The target is a DUF6894 domain-containing protein from Phenylobacterium, and the sequence shown may be just one domain of it. Its binding site combines helix and strand residues with an adjoining loop, offering both hydrophobic and charged side chains. The binder is a nanobody.

Target sequence: MARYFFHFGDTPRGVDVRGQELPDHNTARIEAVRLLGEVLRDKAGEFWDEQSMKLIITDEAGLMLFVLDVSAIEAPAVTRLRKGPRLID

Starting nanobody: QVQLVESGGGLVQAGGTLKLSCAASGSSLRLYNMAWYRQAPGKQRELVASITIFGSTDYADSVKGRFTISKDNAENTLYLRMNSLKPEDTAVYYCKATDSFFSPPKDYWGQGTQVTVSS

Folding the sequences together gives this model.
């Protein structure tokens, strides 16, 4: 058993400041993937405000163990269409 | 984003039991860190109990052993079971949900439910 901390953002910000007791590193990274999947599902609209999400898992001493990074890129062609009826309209 | 409505407060004699509910709408509570706070007249709002998205709980020393926080994701409701109530527990009780997944973190509060414990 070890205590793992789950952080979101480019700099760690705790989702749970008390951490979670888990059996090992493999269990922790699987839980991280499950959590990320739930957030992407439930907050899909908000995801597009930042177009990225980074989940960082640390141990109790703050050592980074795993980083999960999801990002999206809007193609320039889509950006031109969204920006204006004047480009097209 | 999430709206919280507390209920279950009321007048109870010392030593009694109450169960507070915080019903959520607009979003699932699954991904929120949840807490109960209370505020007595003339005092600052204080943390009573908290539960994380991982189910880890914590309690203020003054209520430890008497109060139990729990979350029911199927009913989308947070609970506070209060046993062995004392006059000092008299306060307005508030539910809080915290979303920390995107910056900046956002807190959402209910309007509160009154708990009055008579001696």
């Amino acid at each position: 058993m070890a205590r793992y901390f789950f952080h979101f953002g480019d700099t760690p910000r705790g989702v749970d400041v008390r951490g979670q007791e888990l059996p090992d590193h493999n269990t922790a990274r699987i839980e991280a993937v499950r959590l990320l999947g739930e957030v992407l599902r439930d907050k899909a609209g908000e995801f597009w405000d930042e177009q990225s999400m980074k989940l960082i898992i640390t141990d109790e001493a703050g050592l980074m163990l795993f980083v999960l990074d999801v990002s999206a890129i809007e193609a320039p062609a889509v950006t031109r269409l969204r920006k204006g009826p004047r480009l097209i309209d | 984003q999430v709206q919280l409505v507390e209920s279950g407060g009321g007048l109870v004699q010392a030593g009694g039991t109450l169960k507070l509910s915080c019903a959520a709408s607009g979003s699932s509570l699954r991904l929120y860190n949840m807490a109960w706070y209370r505020q007595a007249p003339g005092k600052q709002r204080e943390l009573v109990a908290s539960i994380t998205i991982f189910g880890s709980t914590d309690y203020a020393d003054s209520v430890k052993g008497r109060f139990t926080i729990s979350k029911d994701n199927a009913e989308n409701t947070l609970y506070l079971r209060m046993n062995s109530l004392k006059p000092e527990d008299t306060a307005v009780y508030y539910c809080k949900a915290t979303d920390s997944f995107f910056s900046p973190p956002k807190d959402y509060w209910g309007q509160g439910t009154q708990v009055t414990v008579s001696s």

Numbering runs sequentially along each chain, without an antibody scheme. All structures and effects described here are computational predictions, and binding has not been measured.

At the start, the nanobody's CDR1 faces a target helix, with R30 pairing with target E38 and L31 resting on target E38, V39, D42 and K43. In CDR2, I53 and F54 meet target L35, while S50, S56 and D58 gather around target R18. CDR3 supplies a salt bridge from D99 to target K43, along with the rings of F101 and F102. Each candidate adds mutations to the template, the best design so far, and is compared with it.

## Candidate 1: I53T and S56A

Together, these CDR2 mutations are predicted to impair binding severely. In the template, I53 lies against target L35 and the S56 backbone hydrogen-bonds to target R18. Threonine makes the first position more polar, and alanine removes a hydroxyl from the second. The candidate has no reliable modelled pose, and neither mutation can be blamed individually.

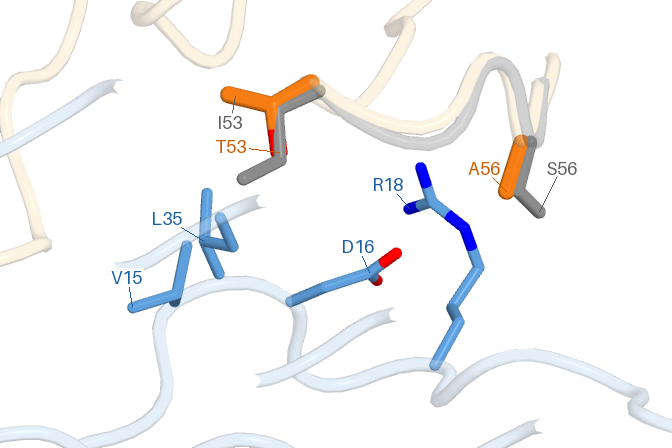
I53T and S56A, overlaid on the earlier design's pose near target V15, D16, R18 and L35, with old side chains gray, new ones orange and target residues blue. Here and below, any dashes link polar atoms that lie close in one sampled model; the text counts only contacts that most of the models share.

## Candidate 2: S50D

With S50D in CDR2, predicted affinity increases. The serine's hydrogen bond to target R18 becomes a salt bridge. Aspartate probably helps by bringing a complementary charge to the arginine with little added bulk. This candidate becomes the template.

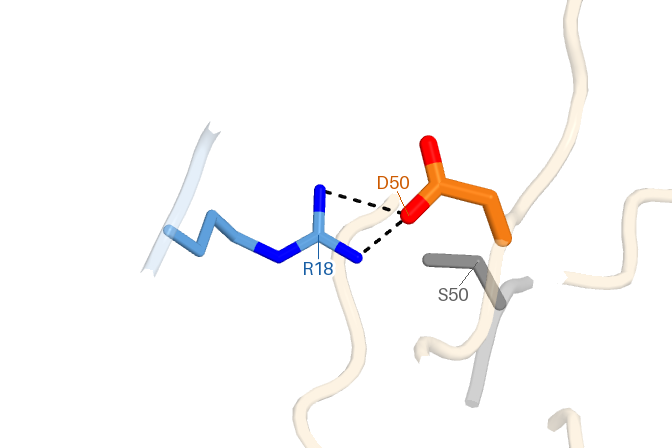
S50D beside target R18.

## Candidate 3: S56D

S56D, also in CDR2, is expected to hurt. The template's serine holds target R18 through both backbone and side chain. Aspartate keeps only the backbone bond and forms no salt bridge, while binder D58 loses its packing on R18. Being near an arginine is apparently not enough for an acid to help.

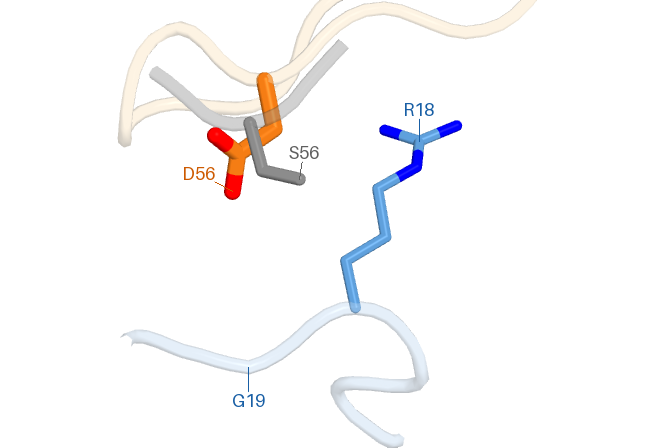
S56D with target R18 and G19.

## Candidate 4: D50Y

The D50Y candidate is expected to be a weaker binder. The salt bridge to target R18 gives way to a glancing contact, and binder S56 loses its hydrogen bonds to that arginine. A large neutral ring seems to disturb a polar cluster that accommodates serine and favors aspartate.

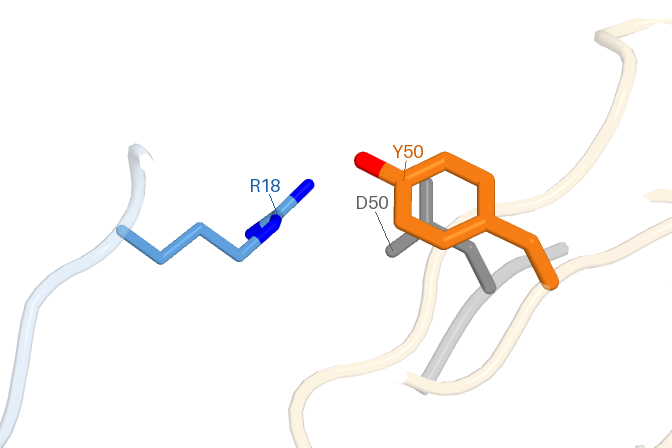
D50Y next to target R18.

## Candidate 5: L31Y

Predicted affinity decreases sharply with L31Y in CDR1. Leucine fits against target E38, V39, D42 and K43 on the helix. With tyrosine, no dependable pose emerges. The ring may be too bulky for this surface, although there are no reliable new contacts to check that against.

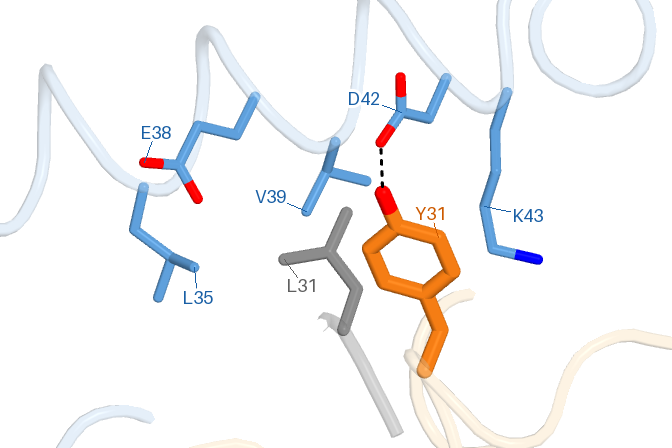
L31Y with target L35, E38, V39, D42 and K43.

## Candidate 6: F102M

F102M in CDR3 is predicted to improve binding. Phenylalanine covers target K43, E46, F47, E50 and M53, whereas methionine only grazes target F8 and K43. The gains lie elsewhere: binder N33 and S100 now hydrogen-bond to the backbone of target V15, and binder F54 packs against that valine.

In exchange, binder L31, I53 and D58 give up packing on target K43, L35 and R18, respectively. Removing the ring plausibly lets the nanobody settle against the target loop. This candidate is the new template.

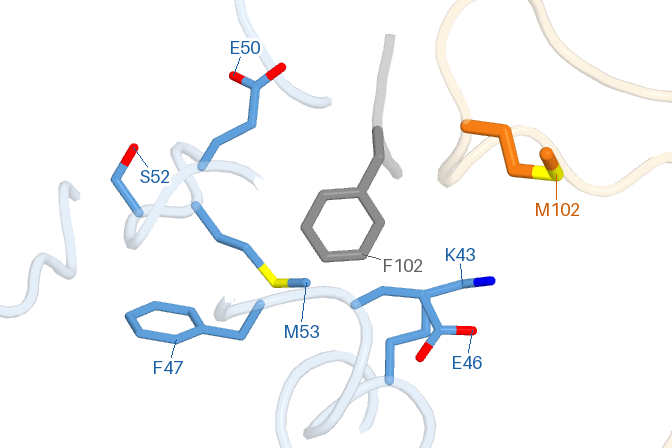
F102M with target K43, E46, F47, E50 and M53.

## Candidate 7: R30H and L31M

This CDR1 pair is far inferior by the score. In the template, R30 forms a salt bridge with target E38, and L31 sits on target E38, V39 and D42. Histidine is shorter than arginine and mostly neutral, and methionine lacks leucine's branched shape. The candidate cannot be placed with confidence, and either mutation or both could be responsible.

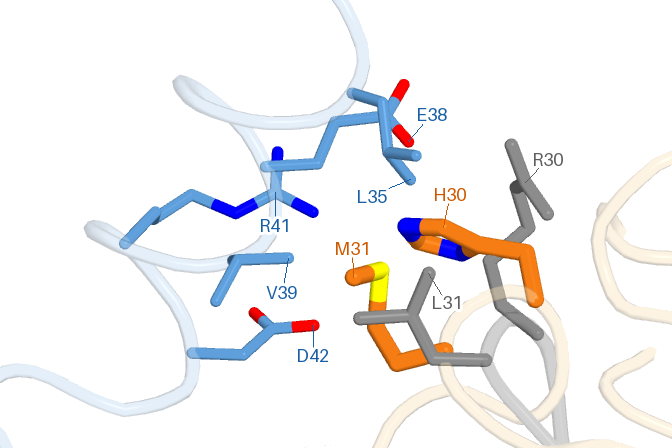
R30H and L31M near target L35, E38, V39 and D42.

## Candidate 8: F101M

F101M in CDR3 is expected to hurt considerably. The ring spans target F8, V15, L35, V39 and K43, while methionine fails to reach V15 and L35. Binder N33, T52 and F54 also lose contacts with target V15 or D16. A broad aromatic face seems necessary to bridge helix and loop.

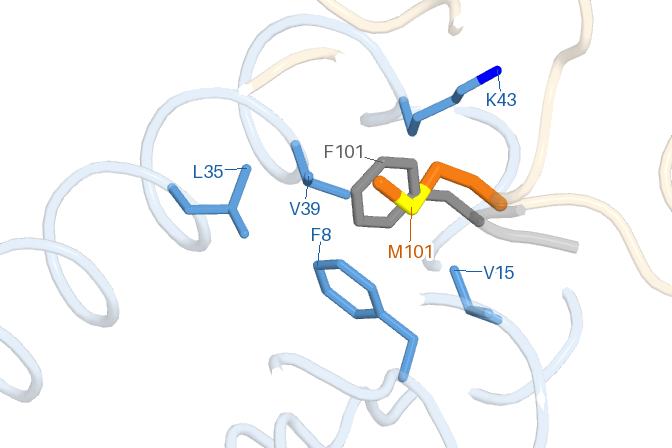
F101M among target F8, V15, L35, V39 and K43.

## Candidate 9: P105Y

With P105Y in CDR3, predicted affinity decreases steeply. Both residues pack against target R13, so the local contact explains little. Binder I53 gains target L35 and binder M102 gains target E46, but binder N33, T52 and F54 lose contacts at target V15 and D16. Proline's rigidity may help hold CDR3 in a shape that allows these loop contacts.

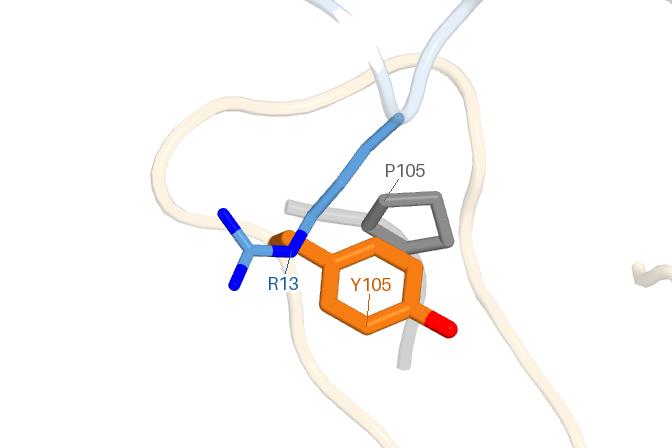
P105Y beside target R13.

## Candidate 10: I51V and I53L

This CDR2 double mutant is expected to be a stronger binder. Position 51 only brushes target R18 with either side chain. At 53, isoleucine's faint contacts with target V15 and L35 give way to leucine packing on target D16. Moving the branch point outward may improve the fit to the loop, but the two mutations are not tested separately. Both enter the template.

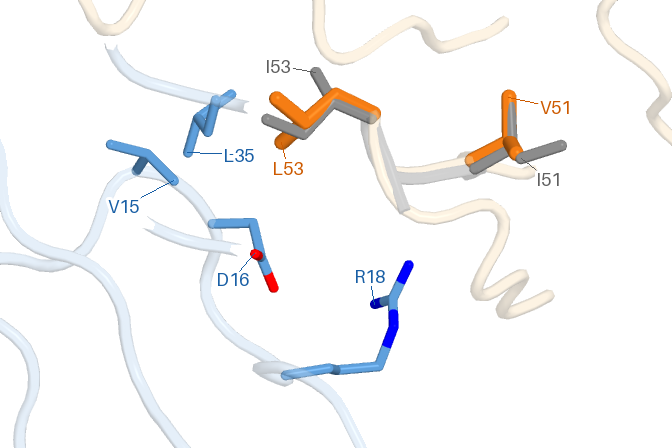
I51V and I53L with target V15, D16, R18 and L35.

## Candidate 11: S100L

S100L in CDR3 is predicted to impair binding greatly. Serine nestles against target V15 and hydrogen-bonds to its backbone. Leucine's side chain cannot make that bond and merely skims target F8. Binder N33 also releases V15, and binder T52 and L53 leave target D16, suggesting that these loop contacts depend on one another.

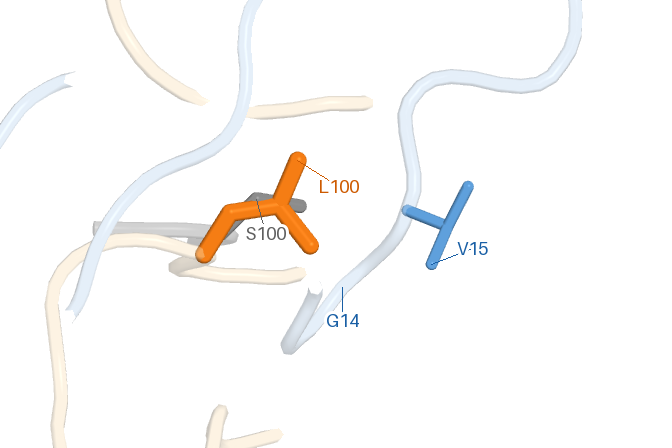
S100L near target G14 and V15.

## Candidate 12: F54Y

The CDR2 mutation F54Y is much inferior by the score. Phenylalanine sits among target F6, V15, D16, Q20 and L35. Tyrosine loses V15 and Q20, and binder S100 no longer bonds to the V15 backbone. This partly hydrophobic pocket probably cannot take an extra hydroxyl without shifting the ring.

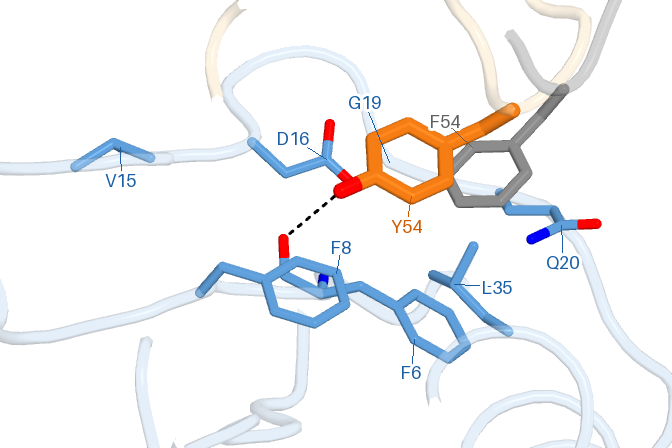
F54Y among target F6, V15, D16, Q20 and L35.

## Candidate 13: L53F

L53F in CDR2 is expected to give a much weaker binder. Leucine rests on target D16, but phenylalanine lies against target L35. Binder N33 and F54 lose target V15, and binder T52 loses D16. The ring finds a hydrophobic partner, apparently at the expense of the fit against the loop.

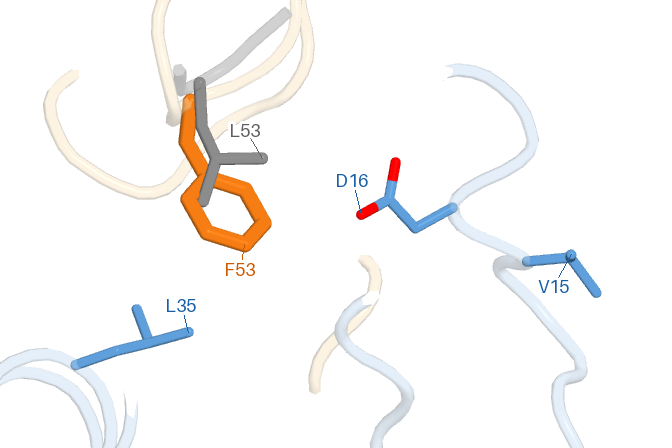
L53F with target V15, D16 and L35.

## Candidate 14: N33P

Predicted affinity decreases markedly with N33P in CDR1. Asparagine hydrogen-bonds to the backbone of target V15, whereas proline has no donor and keeps no consistent target contact. Binder T52 and L53 come away from target D16, and binder F54 from V15. Both the missing amide and proline's backbone constraint could contribute.

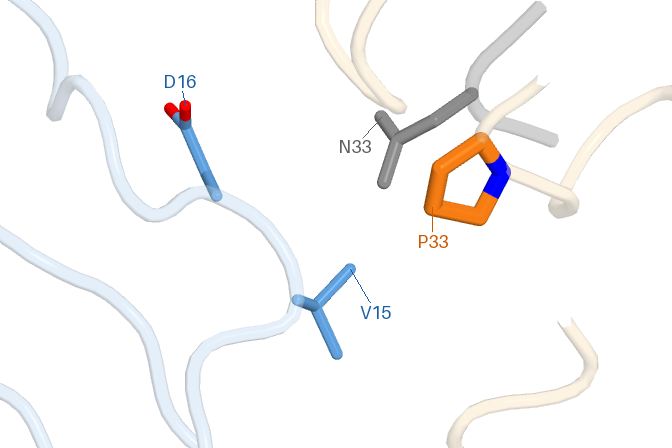
N33P near target V15 and D16.

## Candidate 15: N33D and D99S

Combining N33D in CDR1 with D99S in CDR3 is expected to hurt badly. Aspartate lacks the amide donor that N33 can offer the target V15 backbone, and serine cannot replace the D99 salt bridge to target K43. No trustworthy pose results, and the two effects cannot be separated.

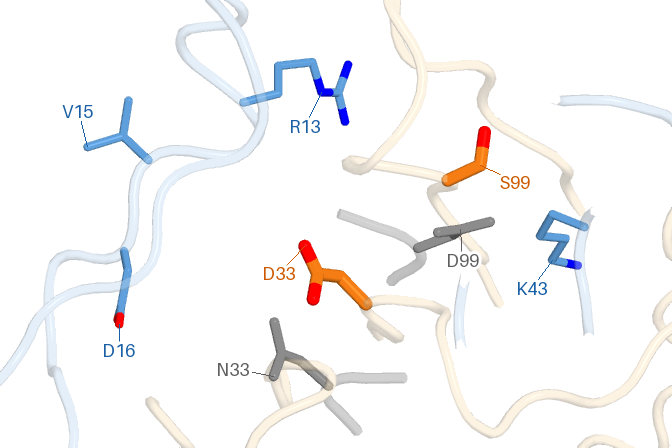
N33D and D99S with target R13, V15, D16 and K43.

## Candidate 16: S100Q

S100Q in CDR3 is predicted to impair binding substantially. Glutamine can form hydrogen bonds, yet it loses serine's bond to target V15 and makes only slight contact with target G14 and V15. Binder N33, T52 and L53 lose their loop contacts, as with S100L. Since polar and nonpolar replacements both fare poorly, small size probably matters here.

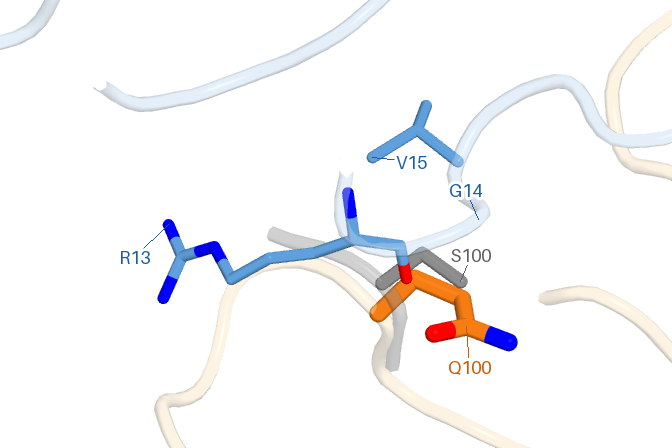
S100Q near target R13, G14 and V15.

## Candidate 17: D58E

The CDR2 mutation D58E is far inferior by the score. Aspartate hardly reaches target R18, while the longer glutamate packs against it and forms a salt bridge. However, binder S56 loses a hydrogen bond to R18, and binder L53 leaves target D16. The added bridge may draw the arginine out of a better arrangement.

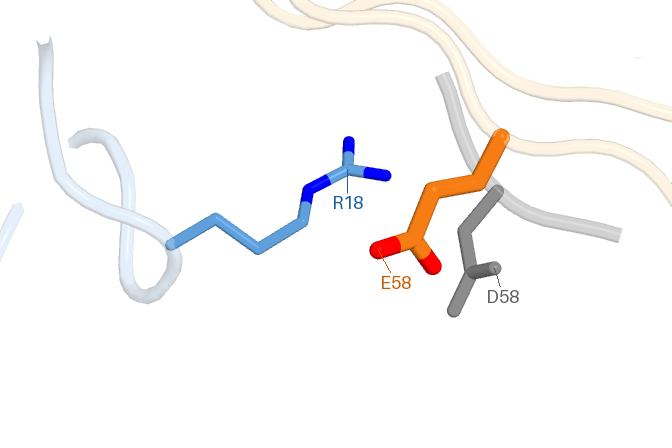
D58E beside target R18.

## Candidate 18: F54M

With F54M in CDR2, the candidate is expected to be a far weaker binder. Methionine retains target F6 and L35 but loses target V15, D16 and Q20. Binder N33 and S100 lose their bonds to V15, and binder L53 loses D16. Taken with F54Y, this suggests that the pocket wants a flat ring without a polar tip.

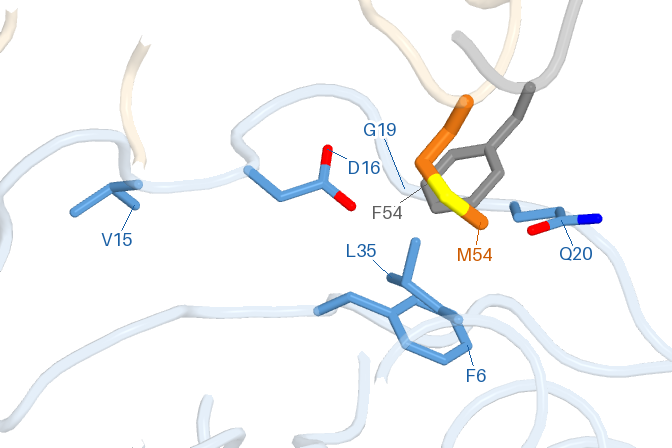
F54M among target F6, V15, D16, Q20 and L35.

## Candidate 19: L53Y

L53Y in CDR2 brings a large decrease in predicted affinity. Like phenylalanine at this position, tyrosine trades target D16 for target L35. Binder N33 loses target V15, binder T52 loses D16, and binder F54 loses target F6. The similar behavior of both rings points to bulk as the likely problem.

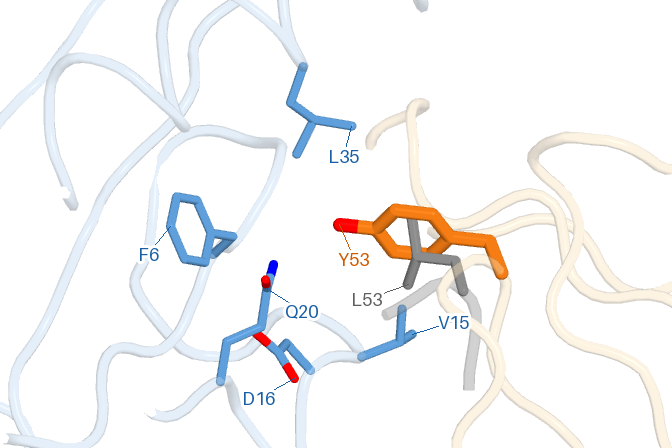
L53Y with target F6, V15, D16, Q20 and L35.

## What the target wants

The best design is candidate 10, which carries S50D, I51V, I53L and F102M. It is predicted to bind far better than the starting nanobody, and its interface is modelled with confidence.

Final nanobody: QVQLVESGGGLVQAGGTLKLSCAASGSSLRLYNMAWYRQAPGKQRELVADVTLFGSTDYADSVKGRFTISKDNAENTLYLRMNSLKPEDTAVYYCKATDSFMSPPKDYWGQGTQVTVSS

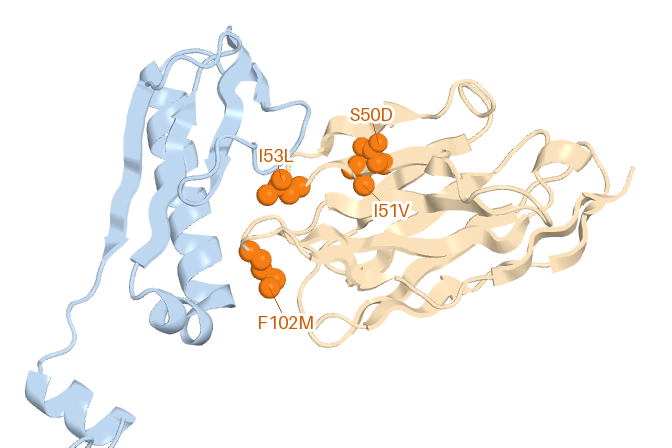
The whole final complex, with the target pale blue, the binder pale orange and side chains that differ from the start shown as orange spheres.

The predictions favor a close fit to the target loop at V15 and D16. Binder N33 and a small S100 hydrogen-bond to the V15 backbone, while binder T52 and L53 pack on D16. Phenylalanines at binder positions 54 and 101 link this loop to the target's hydrophobic strand and helix residues, and binder L31 rests on the helix.

Around this core, the favored design pairs binder D50 with target R18, supported by binder S56. It also keeps binder R30 opposite target E38 and binder D99 opposite target K43, though neither pair is tested alone. Methionine is preferred to phenylalanine at binder position 102, and proline to tyrosine at 105.

In the binder, the predictions argue against aromatic rings at 31, 50 and 53, larger side chains at 100, proline at 33, and tyrosine or methionine at 54. Methionine at 101, aspartate at 56 and glutamate at 58 are also disfavored. Above all, a new contact, even a salt bridge, tends to be a poor trade when it loosens the modelled hold on the target loop.